Reshaping a nanobody against an SH3b domain-containing protein

The starting design was a 124-residue nanobody that rested all three of its binding loops, the CDRs, against an SH3b domain-containing protein from Winogradskyella sp. J14-2. All structures and binding effects described here are computed estimates that would need confirming by experiment.

The target, which may be one domain of the full protein: MFNSLLAQQNDNQDCEFKPFEVYINDTDIYSNLRDAPNGDIVFKINNKLSDNSVLTVIGYKNGWFKVNEINGIYYNFTLSDVEVWIHQSIVDTAFTYSTDLLDKPKGKKVVTIPQETTGGFSILDMHCNWIKLKTKDGTGWVPSEKLCGSPVTTCP

The starting nanobody: QVQLQESGGGLVQAGGSLRLSCAASGRTSSLYEMGWFRQAPGKEREFVAAIYLIVGSTYDADSVKGRFAISRDNAKNTVYLQMNSLKPEDTAVYYCAASRALTPPSSPGGYDYWGQGTQVTVSS

Predicted starting complex, target first:
Amino acid sequence: MFNSLLAQQNDNQDCEFKPFEVYINDTDIYSNLRDAPNGDIVFKINNKLSDNSVLTVIGYKNGWFKVNEINGIYYNFTLSDVEVWIHQSIVDTAFTYSTDLLDKPKGKKVVTIPQETTGGFSILDMHCNWIKLKTKDGTGWVPSEKLCGSPVTTCP
Amino acid sequence: QVQLQESGGGLVQAGGSLRLSCAASGRTSSLYEMGWFRQAPGKEREFVAAIYLIVGSTYDADSVKGRFAISRDNAKNTVYLQMNSLKPEDTAVYYCAASRALTPPSSPGGYDYWGQGTQVTVSS
């Protein structure tokens, strides 16, 4: 796949970005996808007519996720010819398995997310393959591999 | 504001071909999806084909798959429906539609703009 080159373009130079999934969870009628962080709109998704779309994330910059796939019930896009970015504030995640959040990457447990938890997370930051999440019970870091991008998921 | 103008309809014998055109004018930079629907007398409006304008992906209804193809010309703000191997049951008014957002391609409620339609009549 094309992922390793694109991930290096968006990450800290001393670590590897691992792709993961998020889903669109936006209170607005339309969610905007852009050609650069805070760039021009290239996709606009109608949240009233679509289930939560699932996005494959391959990069991060200043609160913006770079995505190379958009998957919904009615459409599946691979975005090899265009750069597409979405703001972290309109995406969310889920956890199939009970998952601990840590006070820093590889740190101490501060919050445990119960198994089968869907949504209610604010994505605050990302460093390498670690994601900083705010939950109703606290804030902490988790490996991006633990995230489940679909709210009704069969995530492995 | 966007206006859609269909053309290319007419009378054709079964097995024949037609190409419909839909020219978009106005604020066309706001469009992300365009499609074709058709309506025969006394029937509900039926999805035919759609194209997502940025990535170029297309979707066809099962009833026309392999026979019809939607395409676009970005420079002319125009989409086309190439209709081959036409059958009498393809007889209908064909409507062009456009959306300001990605929407389920077969859902008429997701399209914001509609043309006035062009008649296609396929004789046996």

Residues are numbered sequentially along each chain, without an antibody numbering scheme. In CDR1, the binder's Y32 lay across target residues I41 through K44. In CDR2, I54 met the target's V42, while Y52, V55, S57 and Y59 covered an aromatic patch formed by the target's F43, Y75 and F77. In CDR3, A101 nestled against the target's Y30, K44 and N46, and P104 against its L49 and Y74. Between them, the binder's L102 leaned on target F43, I45 and F77 and made backbone-to-backbone hydrogen bonds with K44 and N46.

A script chose the mutations, all in the binder, and applied each step to the current lead, initially the starting design.

The first step, G109K with G110D, left the binder's predicted hold on the target looser. Both CDR3 glycines had only grazed the target's L49, and the variant could not be placed reliably. Charges beside a leucine, or the loss of glycine's backbone freedom, may have been unwelcome, but the two mutations could not be judged separately.

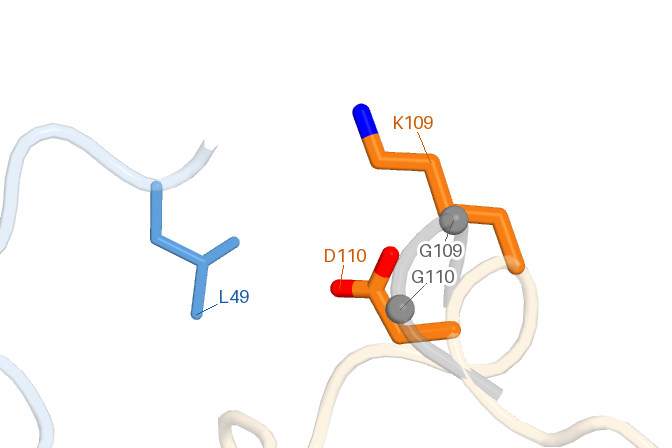
G109K and G110D are shown near target L49, with old side chains gray, new ones orange and target residues blue. Here and below, any dashes link polar atoms that lie close in one sampled model; the text goes by what most predictions agree on, which may be fewer bonds.

With Y59V and L102W applied, binding was predicted to be reduced. Y59 had rested on the target's Y75, and L102 on its F43, I45 and F77. No dependable pose emerged. Valine has less reach than tyrosine, and tryptophan may have been too large for the leucine's place, so either could have been responsible.

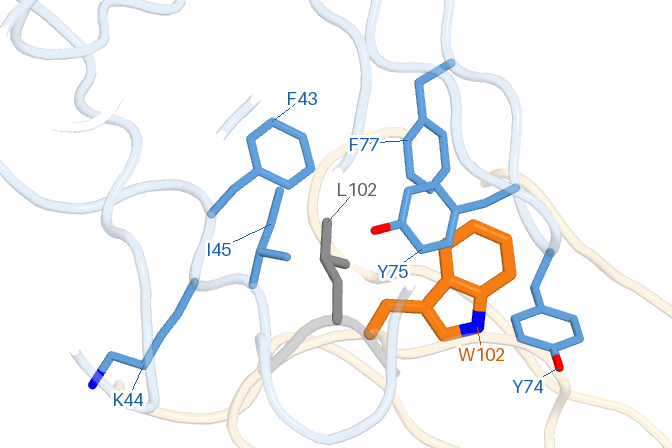
L102W is laid onto the earlier design's pose, among target F43, I45, Y75 and F77.

With R100I and L102H, the computed affinity fell. R100 had only brushed the target's Y30 and K44, whereas L102 sat amid nonpolar side chains. A polar histidine plausibly suited those neighbors poorly, though the pose was uncertain and R100I may have contributed.

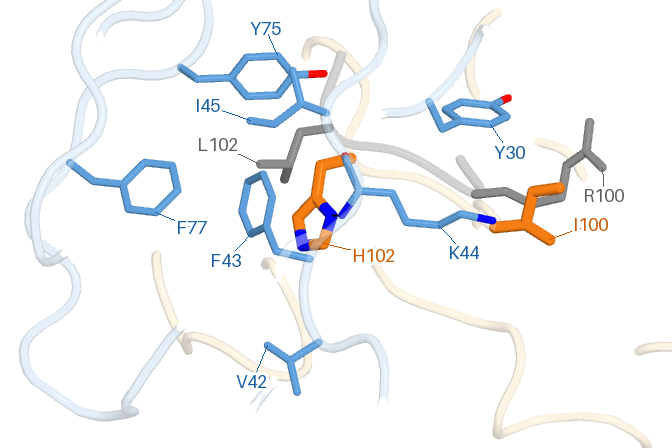
L102H and R100I are shown with target Y30, F43, K44, I45 and F77.

The variant carrying I54N and G110D was predicted to bind more loosely. It replaced a hydrophobic partner for the target's V42 with an amide and put a charge near the target's L49. Neither is a natural match for a greasy surface, but without a trustworthy pose that explanation remained a guess.

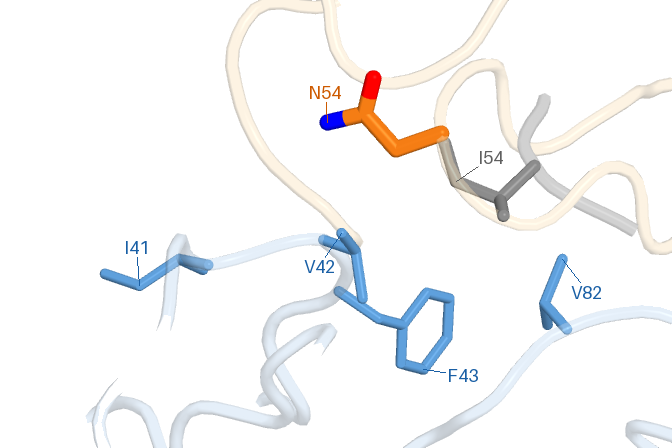
I54N is shown beside target I41, V42 and F43.

A101D with P104W left the modelled grip far looser. The small A101 had fitted against the target's Y30, K44 and N46, and the compact P104 against its L49 and Y74. Both replacements needed more room, so crowding was a possible cause, although no convincing arrangement was found. The starting design was still the lead.

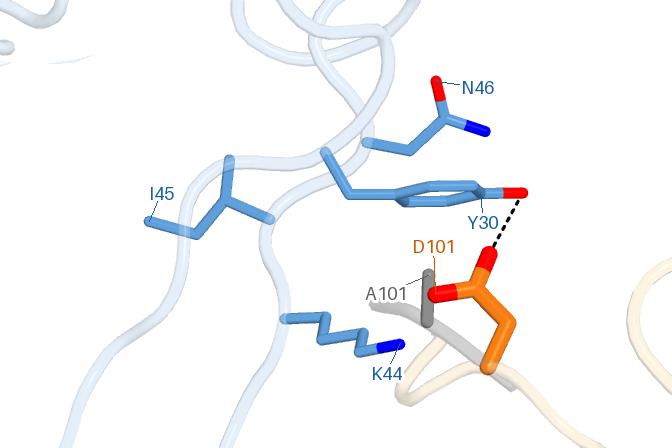
A101D is shown with target Y30, K44, I45 and N46.

With Y32Q applied, predicted binding was greatly enhanced. The tyrosine had lain over target I41 through K44 without hydrogen bonding. Glutamine kept contact with F43 and formed hydrogen bonds to the backbone of V42 and K44, while the binder's P105 gained contact with target Y74. An amide can both donate and accept hydrogen bonds, which probably made it a better partner for this strand's exposed backbone. This variant became the current lead.

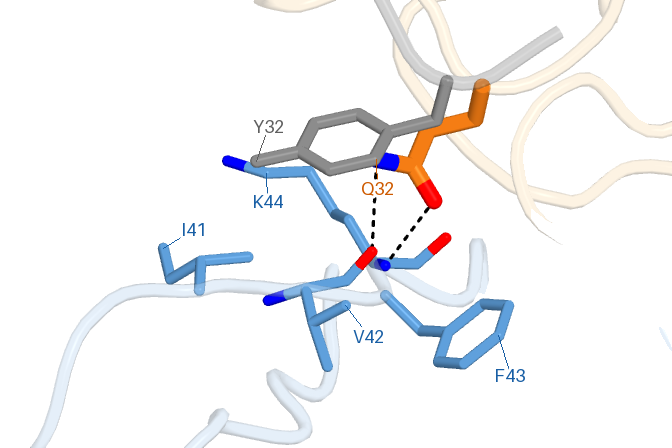
Y32Q is shown alongside target I41, V42, F43 and K44.

With T103F and G109L, the estimated affinity stayed about where it was. T103 had skimmed the target's N46, L49 and S50, and phenylalanine settled onto L49. L109 remained as marginal as the glycine, and the binder's L102 lost a contact it had in the lead with target Y75. Gain and loss may have cancelled, and neither mutation was kept.

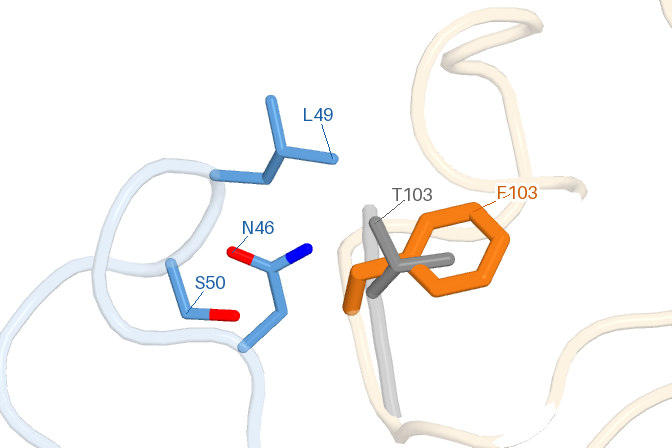
T103F is shown near target N46, L49 and S50.

The pairing of S57G and G110A was expected to bind more loosely than the lead. Removing the serine side chain ended a light contact with the target's F77, while A110 still only grazed its L49. The binder's A101 also lost contact with target N46. These small losses may have added up, and the pair was dropped.

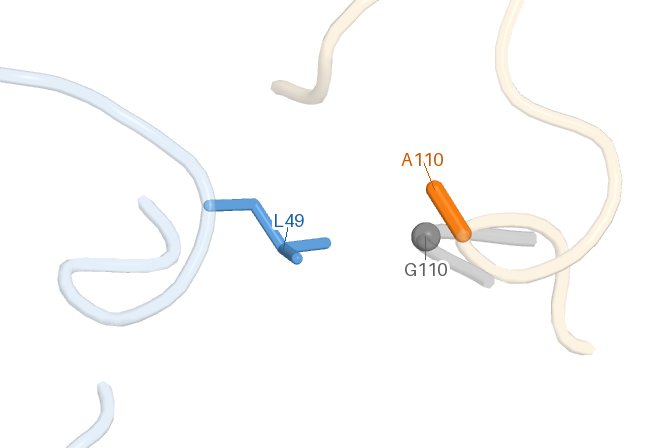
G110A is shown near target L49.

Y52F with T103A left the predicted hold tighter. F52 kept the tyrosine's contacts with target Y75 and F77, suggesting that the ring was enough there without its hydroxyl. A103 sat against the target's L49, which threonine had only skimmed, although the binder's L102 lost contact with target F77. Shedding two hydroxyls may have suited these nonpolar surfaces, but neither mutation could claim the credit alone. Both entered the current lead.

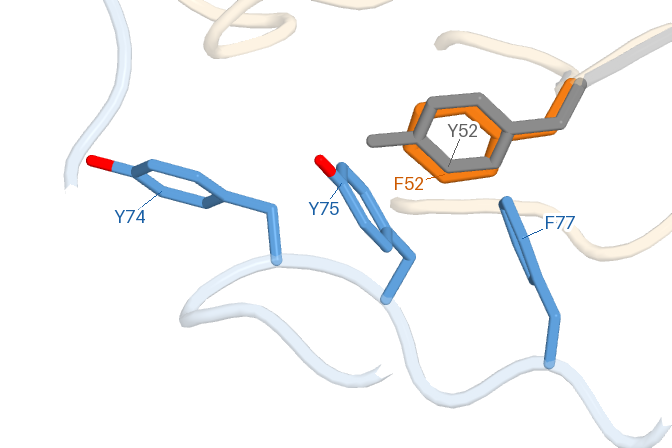
Y52F is shown with target Y74, Y75 and F77.

With G109L and G110F applied, modelled binding was reduced. F110 reached the target's L49, L109 made no lasting contact, and the binder's L102 regained target F77. The contacts did not explain the decline, and the lead kept both glycines.

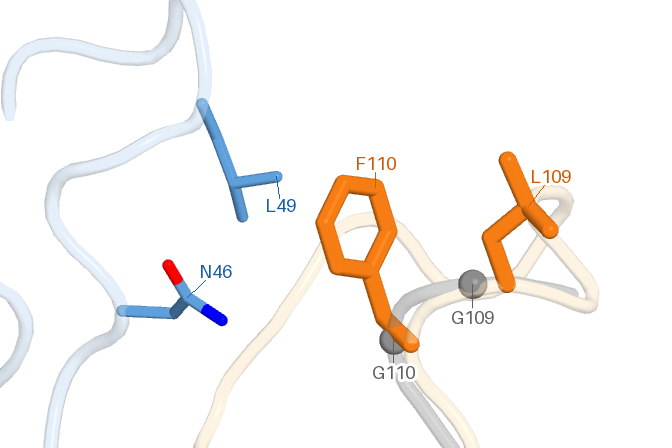
G110F and G109L are shown near target N46 and L49.

With L102I and G110S, the predicted affinity rose. Isoleucine preserved the leucine's backbone hydrogen bonds to target K44 and N46 and its contacts with F43, I45 and Y75, and it also reached F77. So did the binder's S57, while S110 merely brushed target L49. Isoleucine branches close to the backbone and favors an extended conformation, which may have suited pairing with a strand, though its effect was not isolated. Both mutations were carried forward.

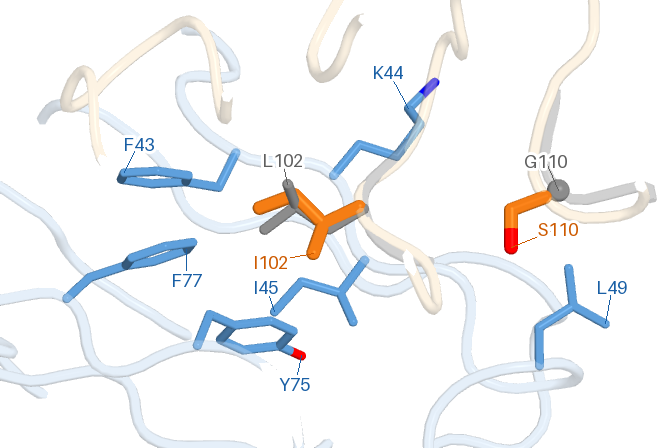
L102I and G110S are shown with target F43, K44, I45, L49, Y75 and F77.

The G109S variant was predicted to bind much like the current lead. Serine grazed the target's L49 just as glycine had, suggesting that this position did not strictly need glycine's flexibility. The mutation was not kept.

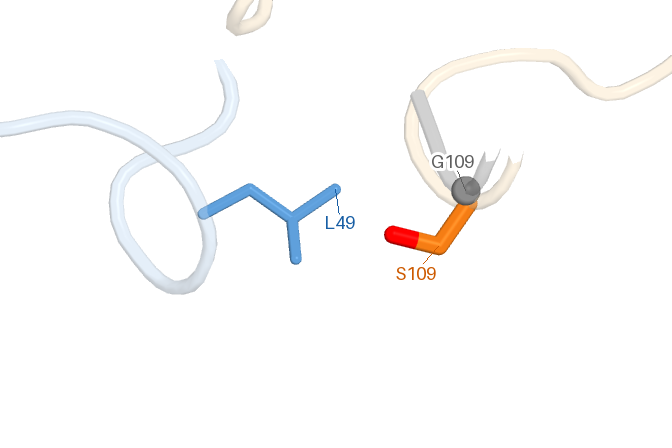
G109S is shown near target L49.

P104N with S106A left the computed hold about as it was. Proline had made nonpolar contacts with the target's L49 and Y74. Asparagine stayed against Y74, hydrogen bonded to it, and made a backbone-to-backbone hydrogen bond with L49. A106 lost the serine's faint contact with Y74. The new bonds may only have repaid the cost of taking polar groups out of water, and the lead was unchanged.

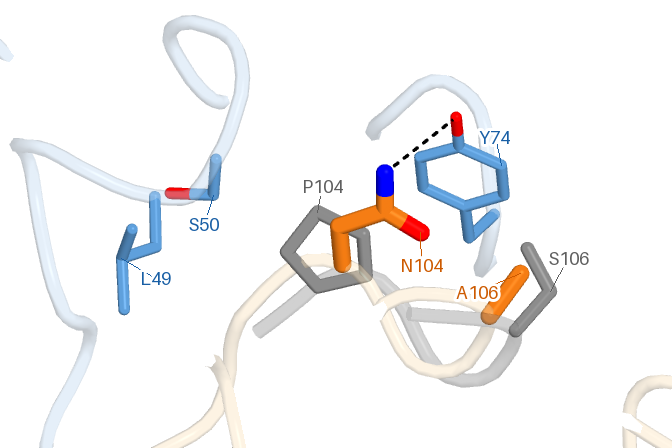
P104N and S106A are shown with target L49, S50 and Y74.

With L53W and G109E applied, predicted binding was roughly maintained. Position 53 in CDR2 had no persistent target contact as either leucine or tryptophan. E109 came to rest on the target's L49, and the binder's P104 gained target S50 while S57 lost target F77. These peripheral exchanges apparently mattered little, and neither mutation was adopted.

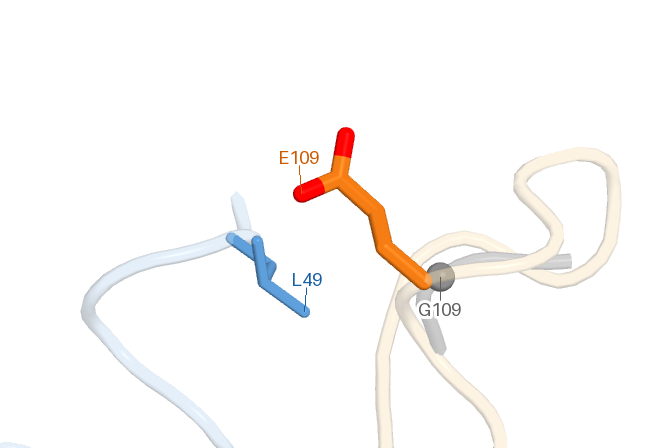
G109E is shown beside target L49.

With Q32D, the modelled affinity stayed about level. Aspartate kept the contact with target F43 and the hydrogen bond to K44's backbone, but traded the bond to V42 for a salt bridge with K44. Nearby, the binder's I54 gained target V42 and F77, and R100 formed a backbone hydrogen bond to K44, while V55 lost F43 and S57 lost F77. This looked like a comparable way to engage the same strand, and the lead retained glutamine.

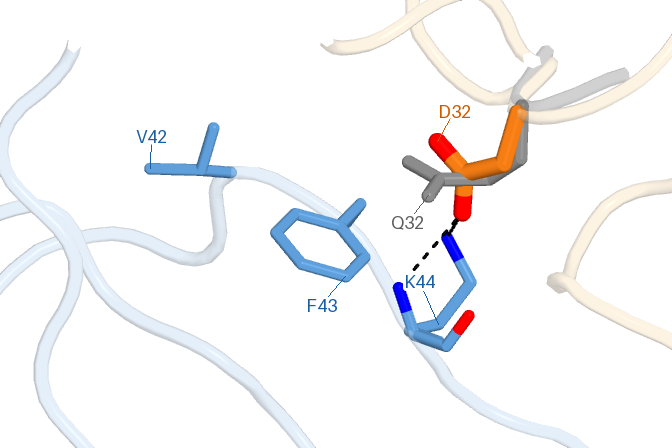
Q32D is shown with target V42, F43 and K44.

The P104L variant was predicted to bind far more loosely. The pose shifted, and L104 left the proline's site at target L49 and Y74 to take over I102's role, touching F43, I45, Y75 and F77 and pairing with the backbone of K44 and N46. The binder's I102 slid along to bond with target V42, and A101 reached I41 and V42. Q32 lost its hydrogen bonds to V42 and K44 and its contact with F43. Since asparagine had been tolerated at 104, losing proline seemed an insufficient explanation. More likely, leucine competed for the hydrophobic site and pulled CDR3 out of register.

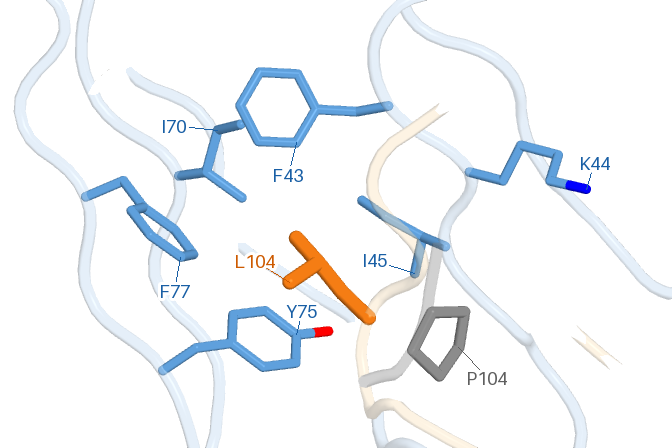
P104L is shown with the old binder laid onto the new pose, among target F43, K44, I45, Y75 and F77.

I54V with S110R left the expected grip looser. Valine kept the isoleucine's contact with target F43 and added V42, while arginine lay against target L49. The contacts offered no clear reason for the decline, though a long, charged side chain may have been awkward at 110. The pair was discarded.

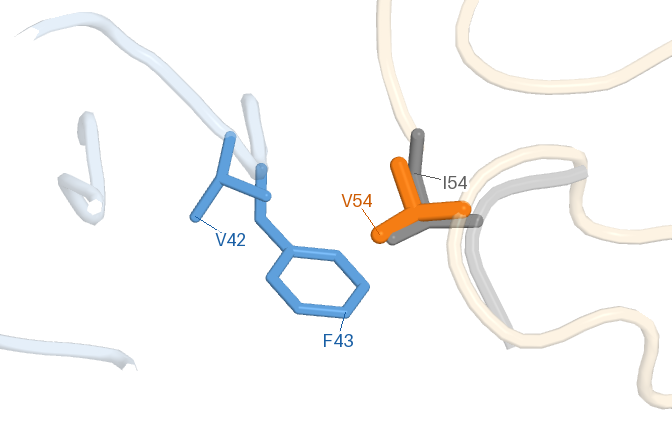
I54V is shown beside target V42 and F43.

With A101G and P105R applied, predicted binding was sharply reduced, and no reliable pose remained. Glycine removed the methyl group that had met the target's Y30, K44 and N46, and arginine replaced the proline resting on its Y74. Both mutations could have made CDR3 floppier, but their contributions could not be separated.

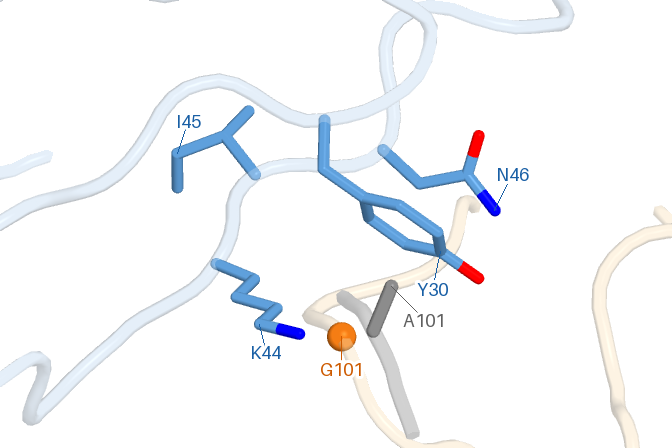
A101G is shown with target Y30, K44, I45 and N46.

The best design overall carried Y32Q, Y52F, L102I, T103A and G110S. It was predicted to bind far better than the start, with a confidently modelled interface.

Its sequence: QVQLQESGGGLVQAGGSLRLSCAASGRTSSLQEMGWFRQAPGKEREFVAAIFLIVGSTYDADSVKGRFAISRDNAKNTVYLQMNSLKPEDTAVYYCAASRAIAPPSSPGSYDYWGQGTQVTVSS

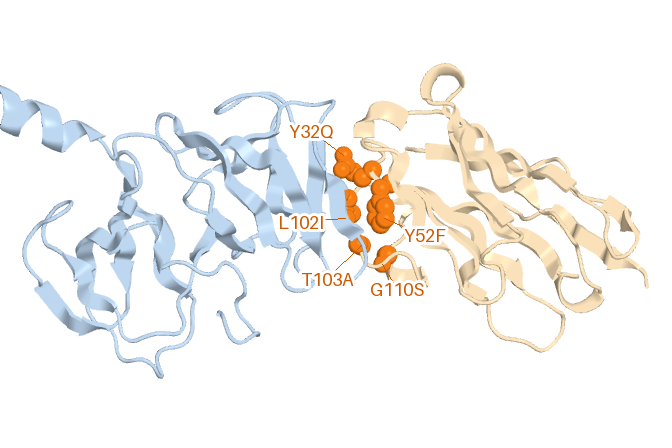
The final complex is shown with the target pale blue, the binder pale orange and the side chains that differ from the start as orange spheres.

The predictions favor a binder that hydrogen bonds along the target's strand from V42 to N46 while covering the hydrophobic patch beside it. At binder position 32, they favor a polar side chain that reaches the target's backbone: glutamine gave the clearest predicted gain, and aspartate did about as well. At 102, they favor an aliphatic residue, with isoleucine in the best design, that pairs with the backbone of target K44 and N46 and contacts F43, I45, Y75 and F77. An aromatic ring at 52 and hydrophobic residues at 54 and 55 complete that cover. Compact residues suit the rest of the CDR3 contact, with alanines at 101 and 103 and prolines at 104 and 105 following the target's Y30, L49 and Y74.

The clearest thing to avoid is leucine at 104, which shifted the modelled loop out of register. Rings at 102, replacements for A101, and bulky or charged residues at 110 also deserve caution, although all were tested only alongside other mutations. Position 109 tolerated several residues, but adding contact with the target's L49 from 109 or 110 brought no predicted benefit.